Designing a minibinder against a bacterial ChrR-like cupin

The target is a ChrR-like cupin domain-containing protein from bacteria.

Target sequence: MHPEIIAQEGYTAVSVDESPVRELFPGIRVRPLWTGTTGAHANVLEMDPGTSWPHRDVHEPGPEEVYVVAGTFNDGARDYPAGTFLHAPAGSWHVPSTTTGCTLFVFYPEG

Starting binder sequence: QSKEERRQKAILKKELRELLRELMIKTAGDAELGNDFYFKLKHLIDNDETSIKQLKHYIEVFKAALKSDNMEKYLNQ

Computed backbone of the complex, before any changes:
């Protein structure tokens, strides 16, 4: 048993089911997971069926890493099923939408 | 909008992105608060309809938030 592991500064765990929730747009919610000391952060994004981002989602200053946890994510060009990883480079953009609904893990390594 | 207006917005949005980085660093360990600031600033920056007046306003609001012991109150300014 290694209790020193959870005593390490910044070592955290959070359950998505217990995370607070914010509605970003009608039918689109974010659940914050973690923020780091450099501006890096992670969340879970939940999109109800038939929802879309109301404008461009621009990736600045850094990239956006997306993993499709459930359902089907559309970036404005293609459908991606669960199990897909997307790397959206810094300066790129997309317009998230979904017909089926989806759940995404999203990581911003540079903010 | 004019070419000069677009250039001015780009300058102000760059300043807001730097403030966002500072805000995210200051809220480290408070994922809820950090996330609230992130998406508030992101919506301002990503929305082409955001005015120069709004951009200037929120630059001042977020500078004040950085200096405050009660940052949460600035989310509704």
């Amino acid at each position: 048993m290694h209790p020193e592991i959870i005593a390490q500064e910044g070592y955290t765990a959070v359950s998505v089911d217990e995370s607070p929730v914010r509605e970003l747009f009608p039918g689109i919610r974010v659940r914050p997971l973690w923020t780091g000391t450099t501006g890096a952060h992670a969340n879970v994004l939940e999109m109800d069926p038939g929802t879309s981002w109301p404008h461009r989602d621009v990736h600045e200053p850094g990239p956006e890493e997306v993993y499709v946890v459930a359902g089907t994510f559309n970036d404005g060009a293609r459908d991606y099923p669960a199990g897909t990883f997307l790397h959206a480079p810094a300066g790129s953009w997309h317009v998230p939408s979904t017909t089926t609904g989806c759940t995404l893990f999203v990581f911003y390594p540079e903010g | 909008q004019s070419k000069e207006e677009r250039r001015q917005k780009a300058i102000l949005k760059k300043e807001l992105r730097e403030l966002l980085r500072e805000l995210m660093i200051k809220t480290a360990g408070d994922a809820e608060l950090g996330n609230d600031f992130y998406f508030k600033l992101k919506h301002l920056i990503d929305n082409d309809e955001t005015s120069i007046k709004q951009l200037k306003h929120y630059i001042e609001v977020f500078k004040a938030a950085l200096k405050s012991d009660n940052m949460e109150k600035y989310l509704n300014q």

All structures and binding outcomes described here are computed predictions, and none comes from an experiment.

1. The first swap is Y38F, in helix 2 of the binder, where the tyrosine rests against target H41 and Y108. When it comes to this swap, predicted binding gets better than that of the starting design. Phenylalanine keeps both contacts, which suggests that the ring does the work and the site is better off without the hydroxyl. This variant becomes the reference, the best design so far, on which new swaps are made.

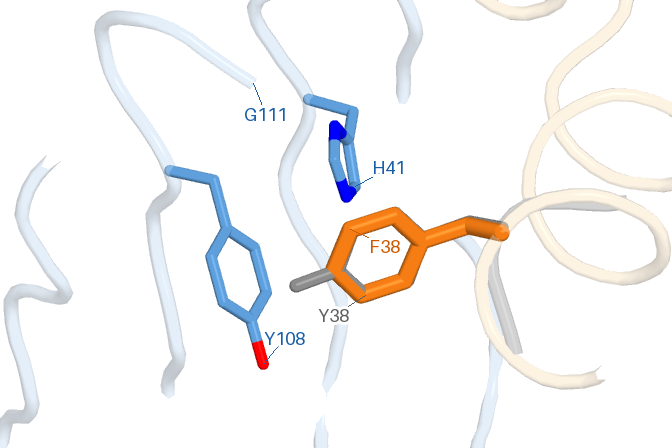
Y38F is shown beside target H41, Y108 and G111, with the old side chain gray, the new one orange and the target's residues blue. Here and below, any dashes link polar atoms that lie close in one sampled model; the text follows the consensus of the predictions, so the two can differ.

2. M24Y replaces a helix 1 methionine that lies against target G39 and H41. On the matter of this swap, predicted binding suffers badly. The tyrosine keeps those neighbors, reaches target T35 and hydrogen-bonds to H41, but binder T27 and D30 lose their backbone hydrogen bonds to target T35. The rigid ring may displace the nearby loop, and M24 stays.

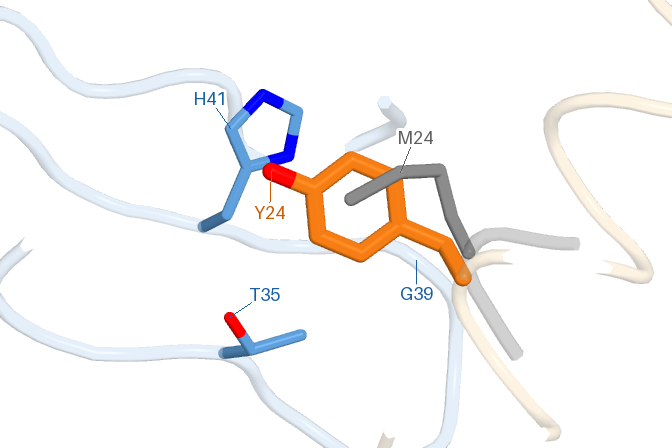
M24Y is shown with target T35, G39 and H41.

3. E32Q/D46F removes two acids from helix 2. Binder E32 touches target P20 and forms a salt bridge with R22, while binder D46, close to the like-charged target D57, touches V58 and hydrogen-bonds to its backbone. This variant's predicted binding is far weaker than that of the reference. Q32 keeps its neighbors without the salt bridge, and F46 meets target V58 and E60 without the hydrogen bond. The two effects cannot be separated here, and neither swap is kept.

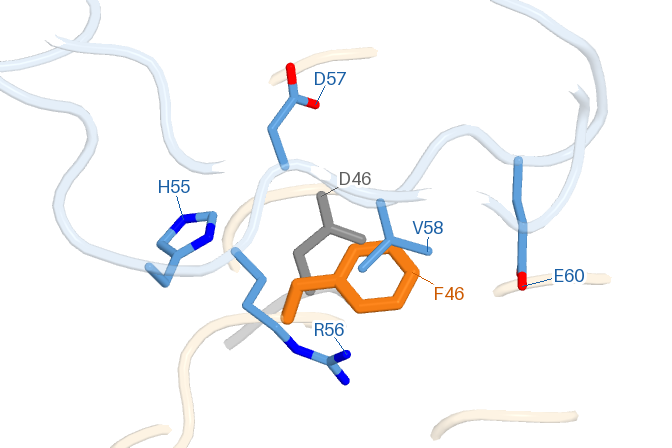
D46F is shown with target H55, R56, D57, V58 and E60.

4. F38V puts a small, branched side chain in place of the ring that contacts target H41 and Y108. The binder with F38V is predicted to be a much weaker hit than the reference. It cannot be placed reliably on the target, so its contacts are unknown. Valine is probably too short to fill the ring's space, and F38 stays.

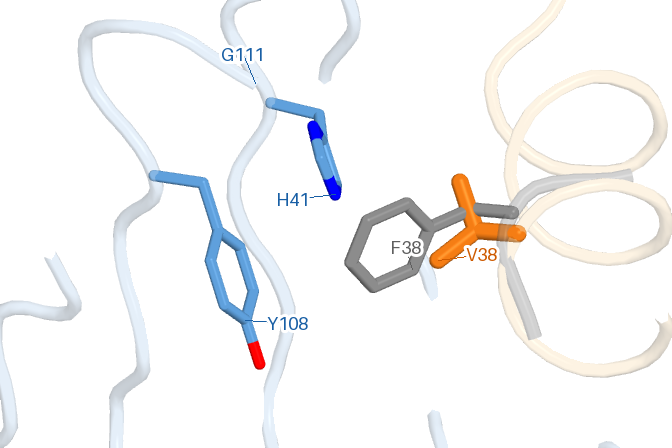
F38V is shown with target H41, Y108 and G111.

5. F39L changes the next residue of helix 2, which sits on the hydrophobic target residues L24 and V30. The modeled complex suggests that this swap greatly loosens binding. Leucine still touches both and adds target R22, while binder N35 loses contact with V30. A flat ring may cover this strand surface better than a branched chain does, and the reference keeps F39.

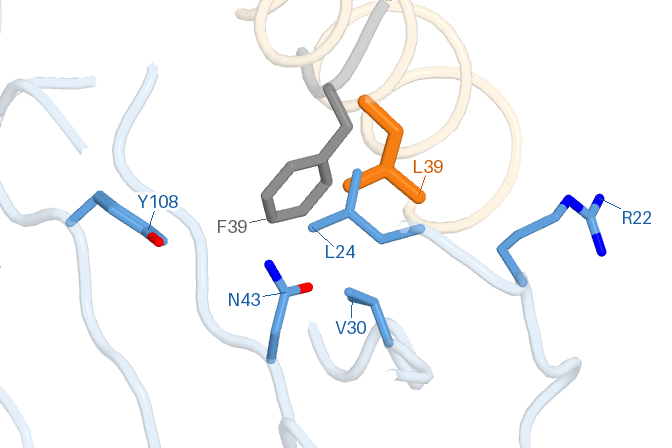
F39L is shown with target R22, L24, V30, N43 and Y108.

6. H43F replaces a helix 2 histidine that leans on target F25. Now, when it comes to H43F, predicted binding gets better. Phenylalanine contacts target L24, F25, W53 and H55, and this largely aromatic patch probably prefers a nonpolar ring. The gain comes even though binder T27 and D30 lose their backbone hydrogen bonds to target T35. The reference is now Y38F/H43F.

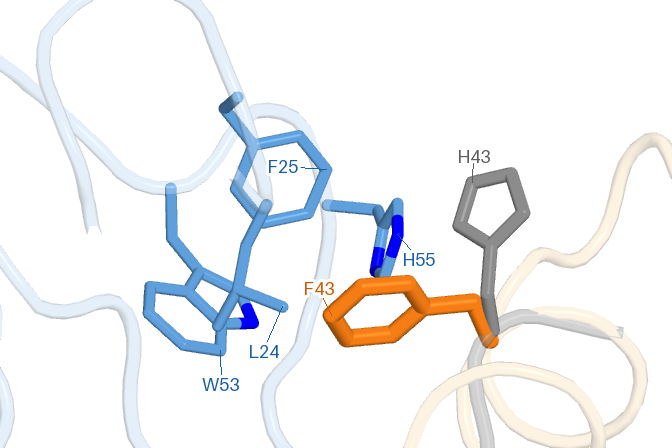
H43F is shown with target L24, F25, W53 and H55.

7. D36E/F38S lengthens the helix 2 acid that pairs with target R22 and removes the ring lying on target H41 and Y108. On the matter of this pair, computed binding suffers severely, and no trustworthy bound structure emerges. Loss of the ring is the likelier cause, given F38V, although D36E is not tested alone. Both swaps are dropped.

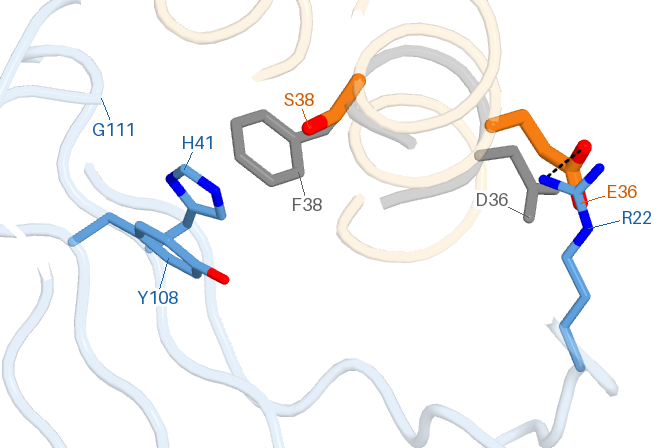
D36E/F38S is shown with target R22, H41, Y108 and G111.

8. D46F, now alone, replaces the aspartate that sits near target D57 and bonds to the backbone of V58. This variant's predicted binding is far weaker than that of the reference. The ring touches target V58 and E60 but cannot make the hydrogen bond. Binder K42 also loses its salt bridge to target D57, and binder F43 loses target L24 and W53. These losses seem to outweigh any relief of charge repulsion, so D46 stays.

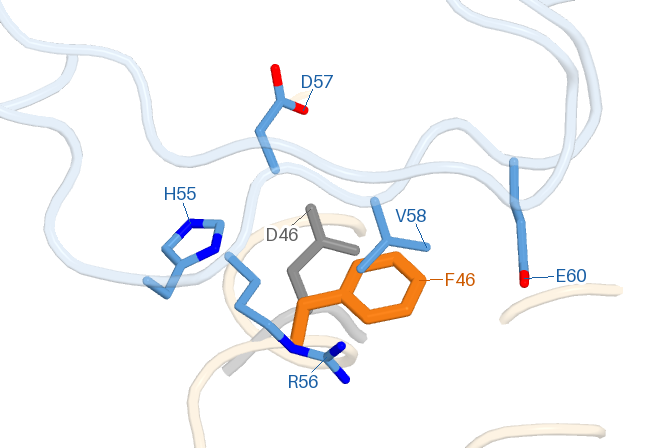
D46F is shown with target H55, R56, D57, V58 and E60.

9. F38W enlarges the ring that meets target H41 and Y108. The binder with F38W is predicted to be a weaker hit than the reference. Tryptophan keeps both contacts and also touches target G111, so the contacts alone do not explain the decline. With tyrosine and valine also faring worse, the site seems best matched to the size and nonpolar ring of phenylalanine, which is retained.

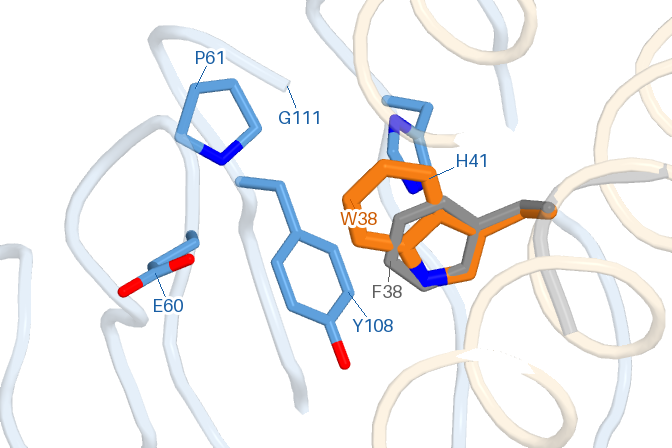
F38W is shown with target H41, E60, P61, Y108 and G111.

10. F39I/D46W replaces both the ring on target L24 and V30 and the aspartate bonded to target V58. The modeled complex suggests that the pair sharply loosens binding. I39 touches target R22 and L24 but misses V30. W46 gives up V58 for target W53, H55 and D57, apparently at the expense of binder F43, which loses W53 and H55. Either swap could be responsible, and neither is kept.

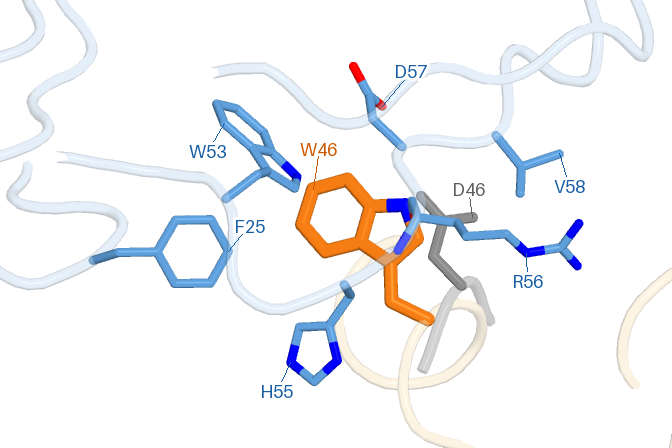
D46W is shown with target F25, W53, H55, R56, D57 and V58.

11. D46L exchanges the aspartate bonded to target V58 for a nonpolar residue of similar shape. When it comes to this swap, predicted binding gets much worse. Leucine still touches V58 but makes no hydrogen bond. Every replacement tried at position 46 loses that bond, which suggests that it matters more than hydrophobic contact here. The reference is unchanged.

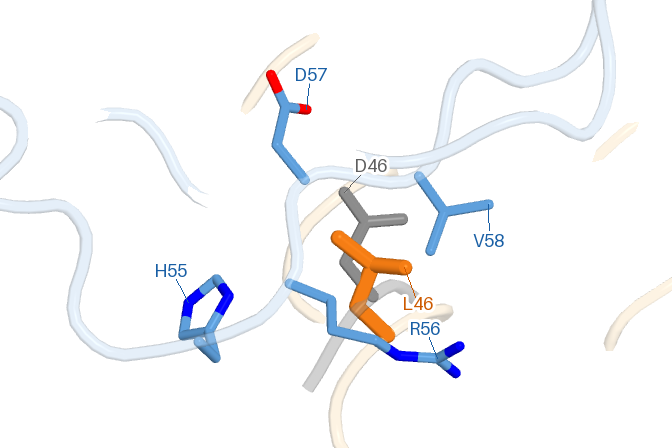
D46L is shown with target H55, R56, D57 and V58.

12. D30L/E32L replaces a loop aspartate that only grazes target T35, along with the glutamate that contacts target P20 and pairs with R22. On the matter of these swaps, predicted binding suffers heavily. The binder has no dependable placement, so no contacts can explain the result. Trading two charges for leucines may disturb the loop and the start of helix 2, and both swaps are discarded.

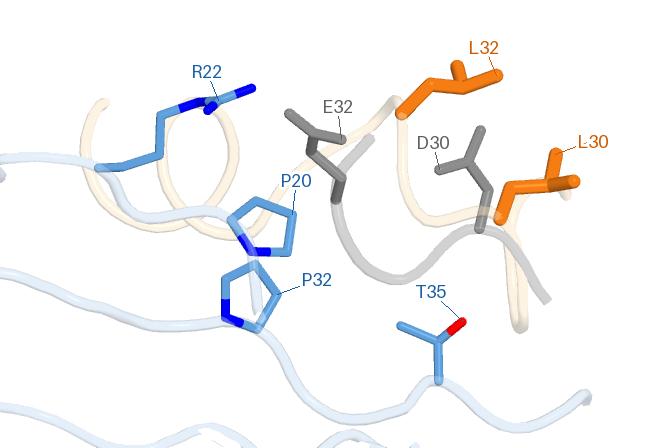
D30L/E32L is laid onto the earlier design's pose, beside target P20, R22, P32 and T35.

13. D36A trims away the acid that forms a salt bridge with target R22. This variant's predicted binding is about on par with that of the reference. Alanine hardly reaches R22, and binder E32 loses its own salt bridge to that arginine too. These charge pairs seem to contribute little, perhaps because water competes for them. The reference keeps D36.

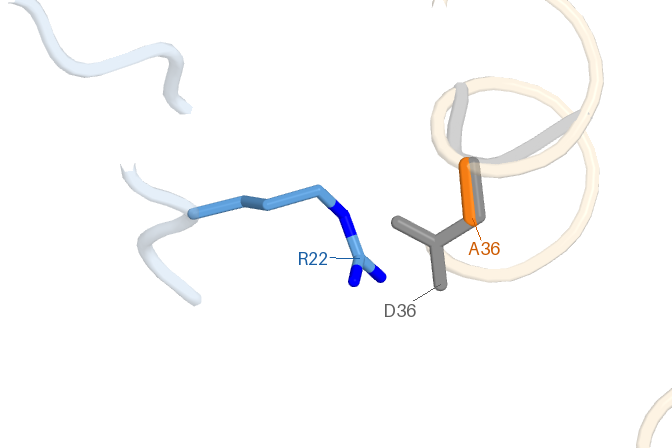
D36A is shown with target R22.

14. K42I replaces a helix 2 lysine that forms a salt bridge with target D57 and a hydrogen bond to the V58 backbone. The binder with K42I is predicted to be a far weaker hit than the reference, and its position on the target is uncertain. Isoleucine can make neither interaction, and losing the positive charge may also leave the repulsion between binder D46 and target D57 unbalanced. K42 stays.

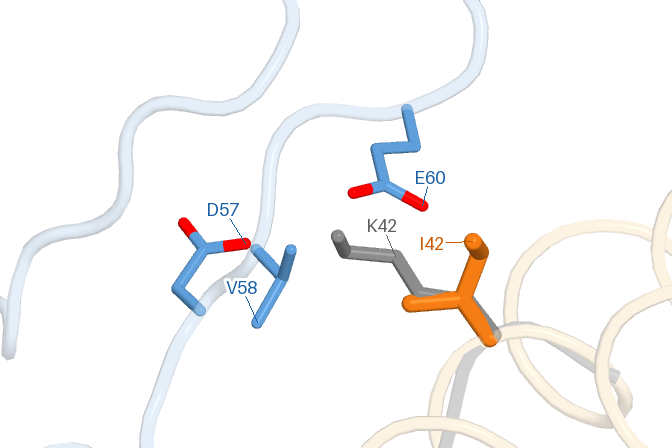
K42I is laid onto the earlier design's pose, beside target D57, V58 and E60.

15. F39Y adds a hydroxyl to the ring resting on target L24 and V30. The modeled complex suggests that binding is essentially unchanged. Tyrosine keeps both contacts and gains a hydrogen bond to target N43, which may only repay the cost of taking the hydroxyl out of water. Together with F39L, this points to the aromatic ring as the useful feature. The reference retains F39.

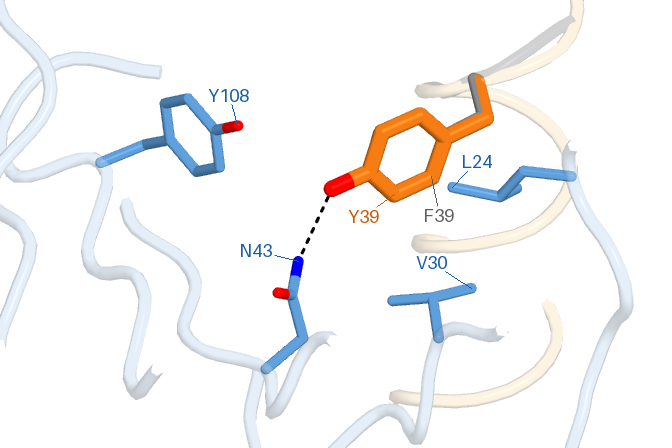
F39Y is shown with target L24, V30, N43 and Y108.

16. I25K/N35T changes a helix 1 isoleucine that touches target T38 and a helix 2 asparagine that touches target V30 and P32. Now, when it comes to this pair, predicted binding gets better. Both new residues keep the old partners, while binder T27 and G29 gain backbone hydrogen bonds to target T35 and binder A28 meets target G36. The loop appears better seated, though neither swap can be credited alone. Both join the reference.

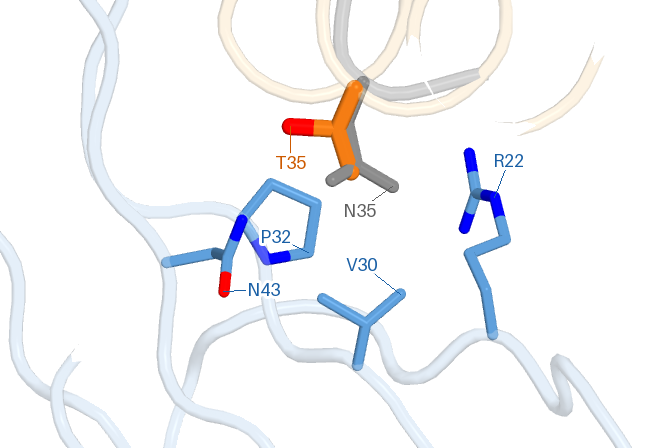
Binder swap N35T is shown with target R22, V30, P32 and N43.

17. D36G removes the whole side chain that pairs with target R22. On the matter of this swap, predicted binding is largely unaffected. Glycine scarcely contacts R22, and binder M24, D30 and A31 lose contacts elsewhere. As with alanine, the salt bridge looks dispensable, but with nothing gained D36 remains.

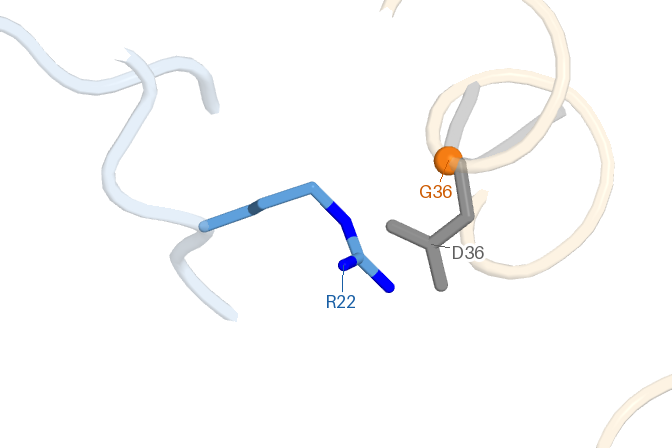
D36G is shown with target R22.

18. D30L/A31H replaces the loop aspartate whose backbone now bonds to target T35 and the helix 2 alanine nestled against target P32, L33 and W34. This variant's predicted binding is weaker than that of the reference. All those contacts persist, so they offer no explanation. Histidine may be cramped, or leucine may suit the loop poorly, and neither swap is carried forward.

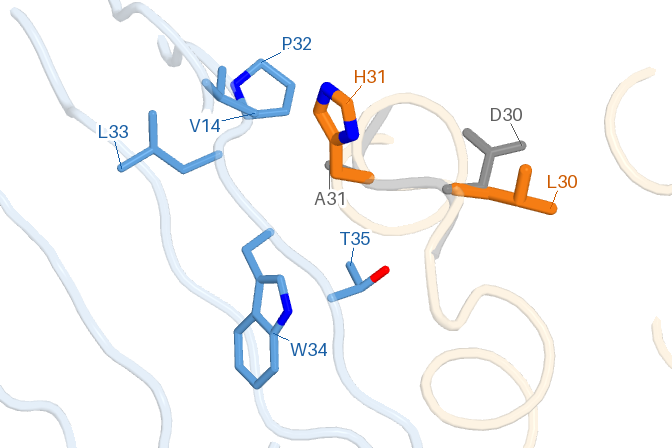
D30L/A31H is shown with target V14, P32, L33, W34 and T35.

The best design overall is variant 16, which carries I25K/N35T/Y38F/H43F. It is predicted to bind far better than the starting design, and its interface is modeled with confidence.

Final binder sequence: QSKEERRQKAILKKELRELLRELMKKTAGDAELGTDFFFKLKFLIDNDETSIKQLKHYIEVFKAALKSDNMEKYLNQ

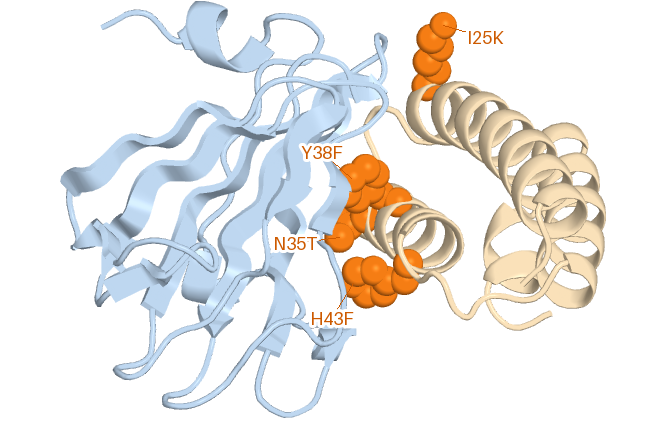
The final complex is shown with the target pale blue, the binder pale orange and the side chains that differ from the start as orange spheres.

Against this target, the predictions favor an aromatic face on binder helix 2. Phenylalanine is the best residue tried at position 38, against target H41 and Y108. Position 39 takes phenylalanine or tyrosine over target L24 and V30, and position 43 prefers phenylalanine to histidine among target L24, F25, W53 and H55. Beside these rings, the predictions favor polar anchors: binder K42 pairs with target D57, and both K42 and D46 hydrogen-bond to the target's V58 backbone.

At the other end of the interface, the models favor methionine over tyrosine at binder position 24, and binder K25 and T35 as a pair, with the loop between the helices bonded through its backbone to target T35. Binder position 36 tolerates losing its charge. The predictions argue against a small residue or tryptophan at 38, an aliphatic residue at 39, and hydrophobic replacements at 42 or 46. The swaps tried at positions 30 to 32 are also disfavored, though only in combinations that leave their separate effects unknown.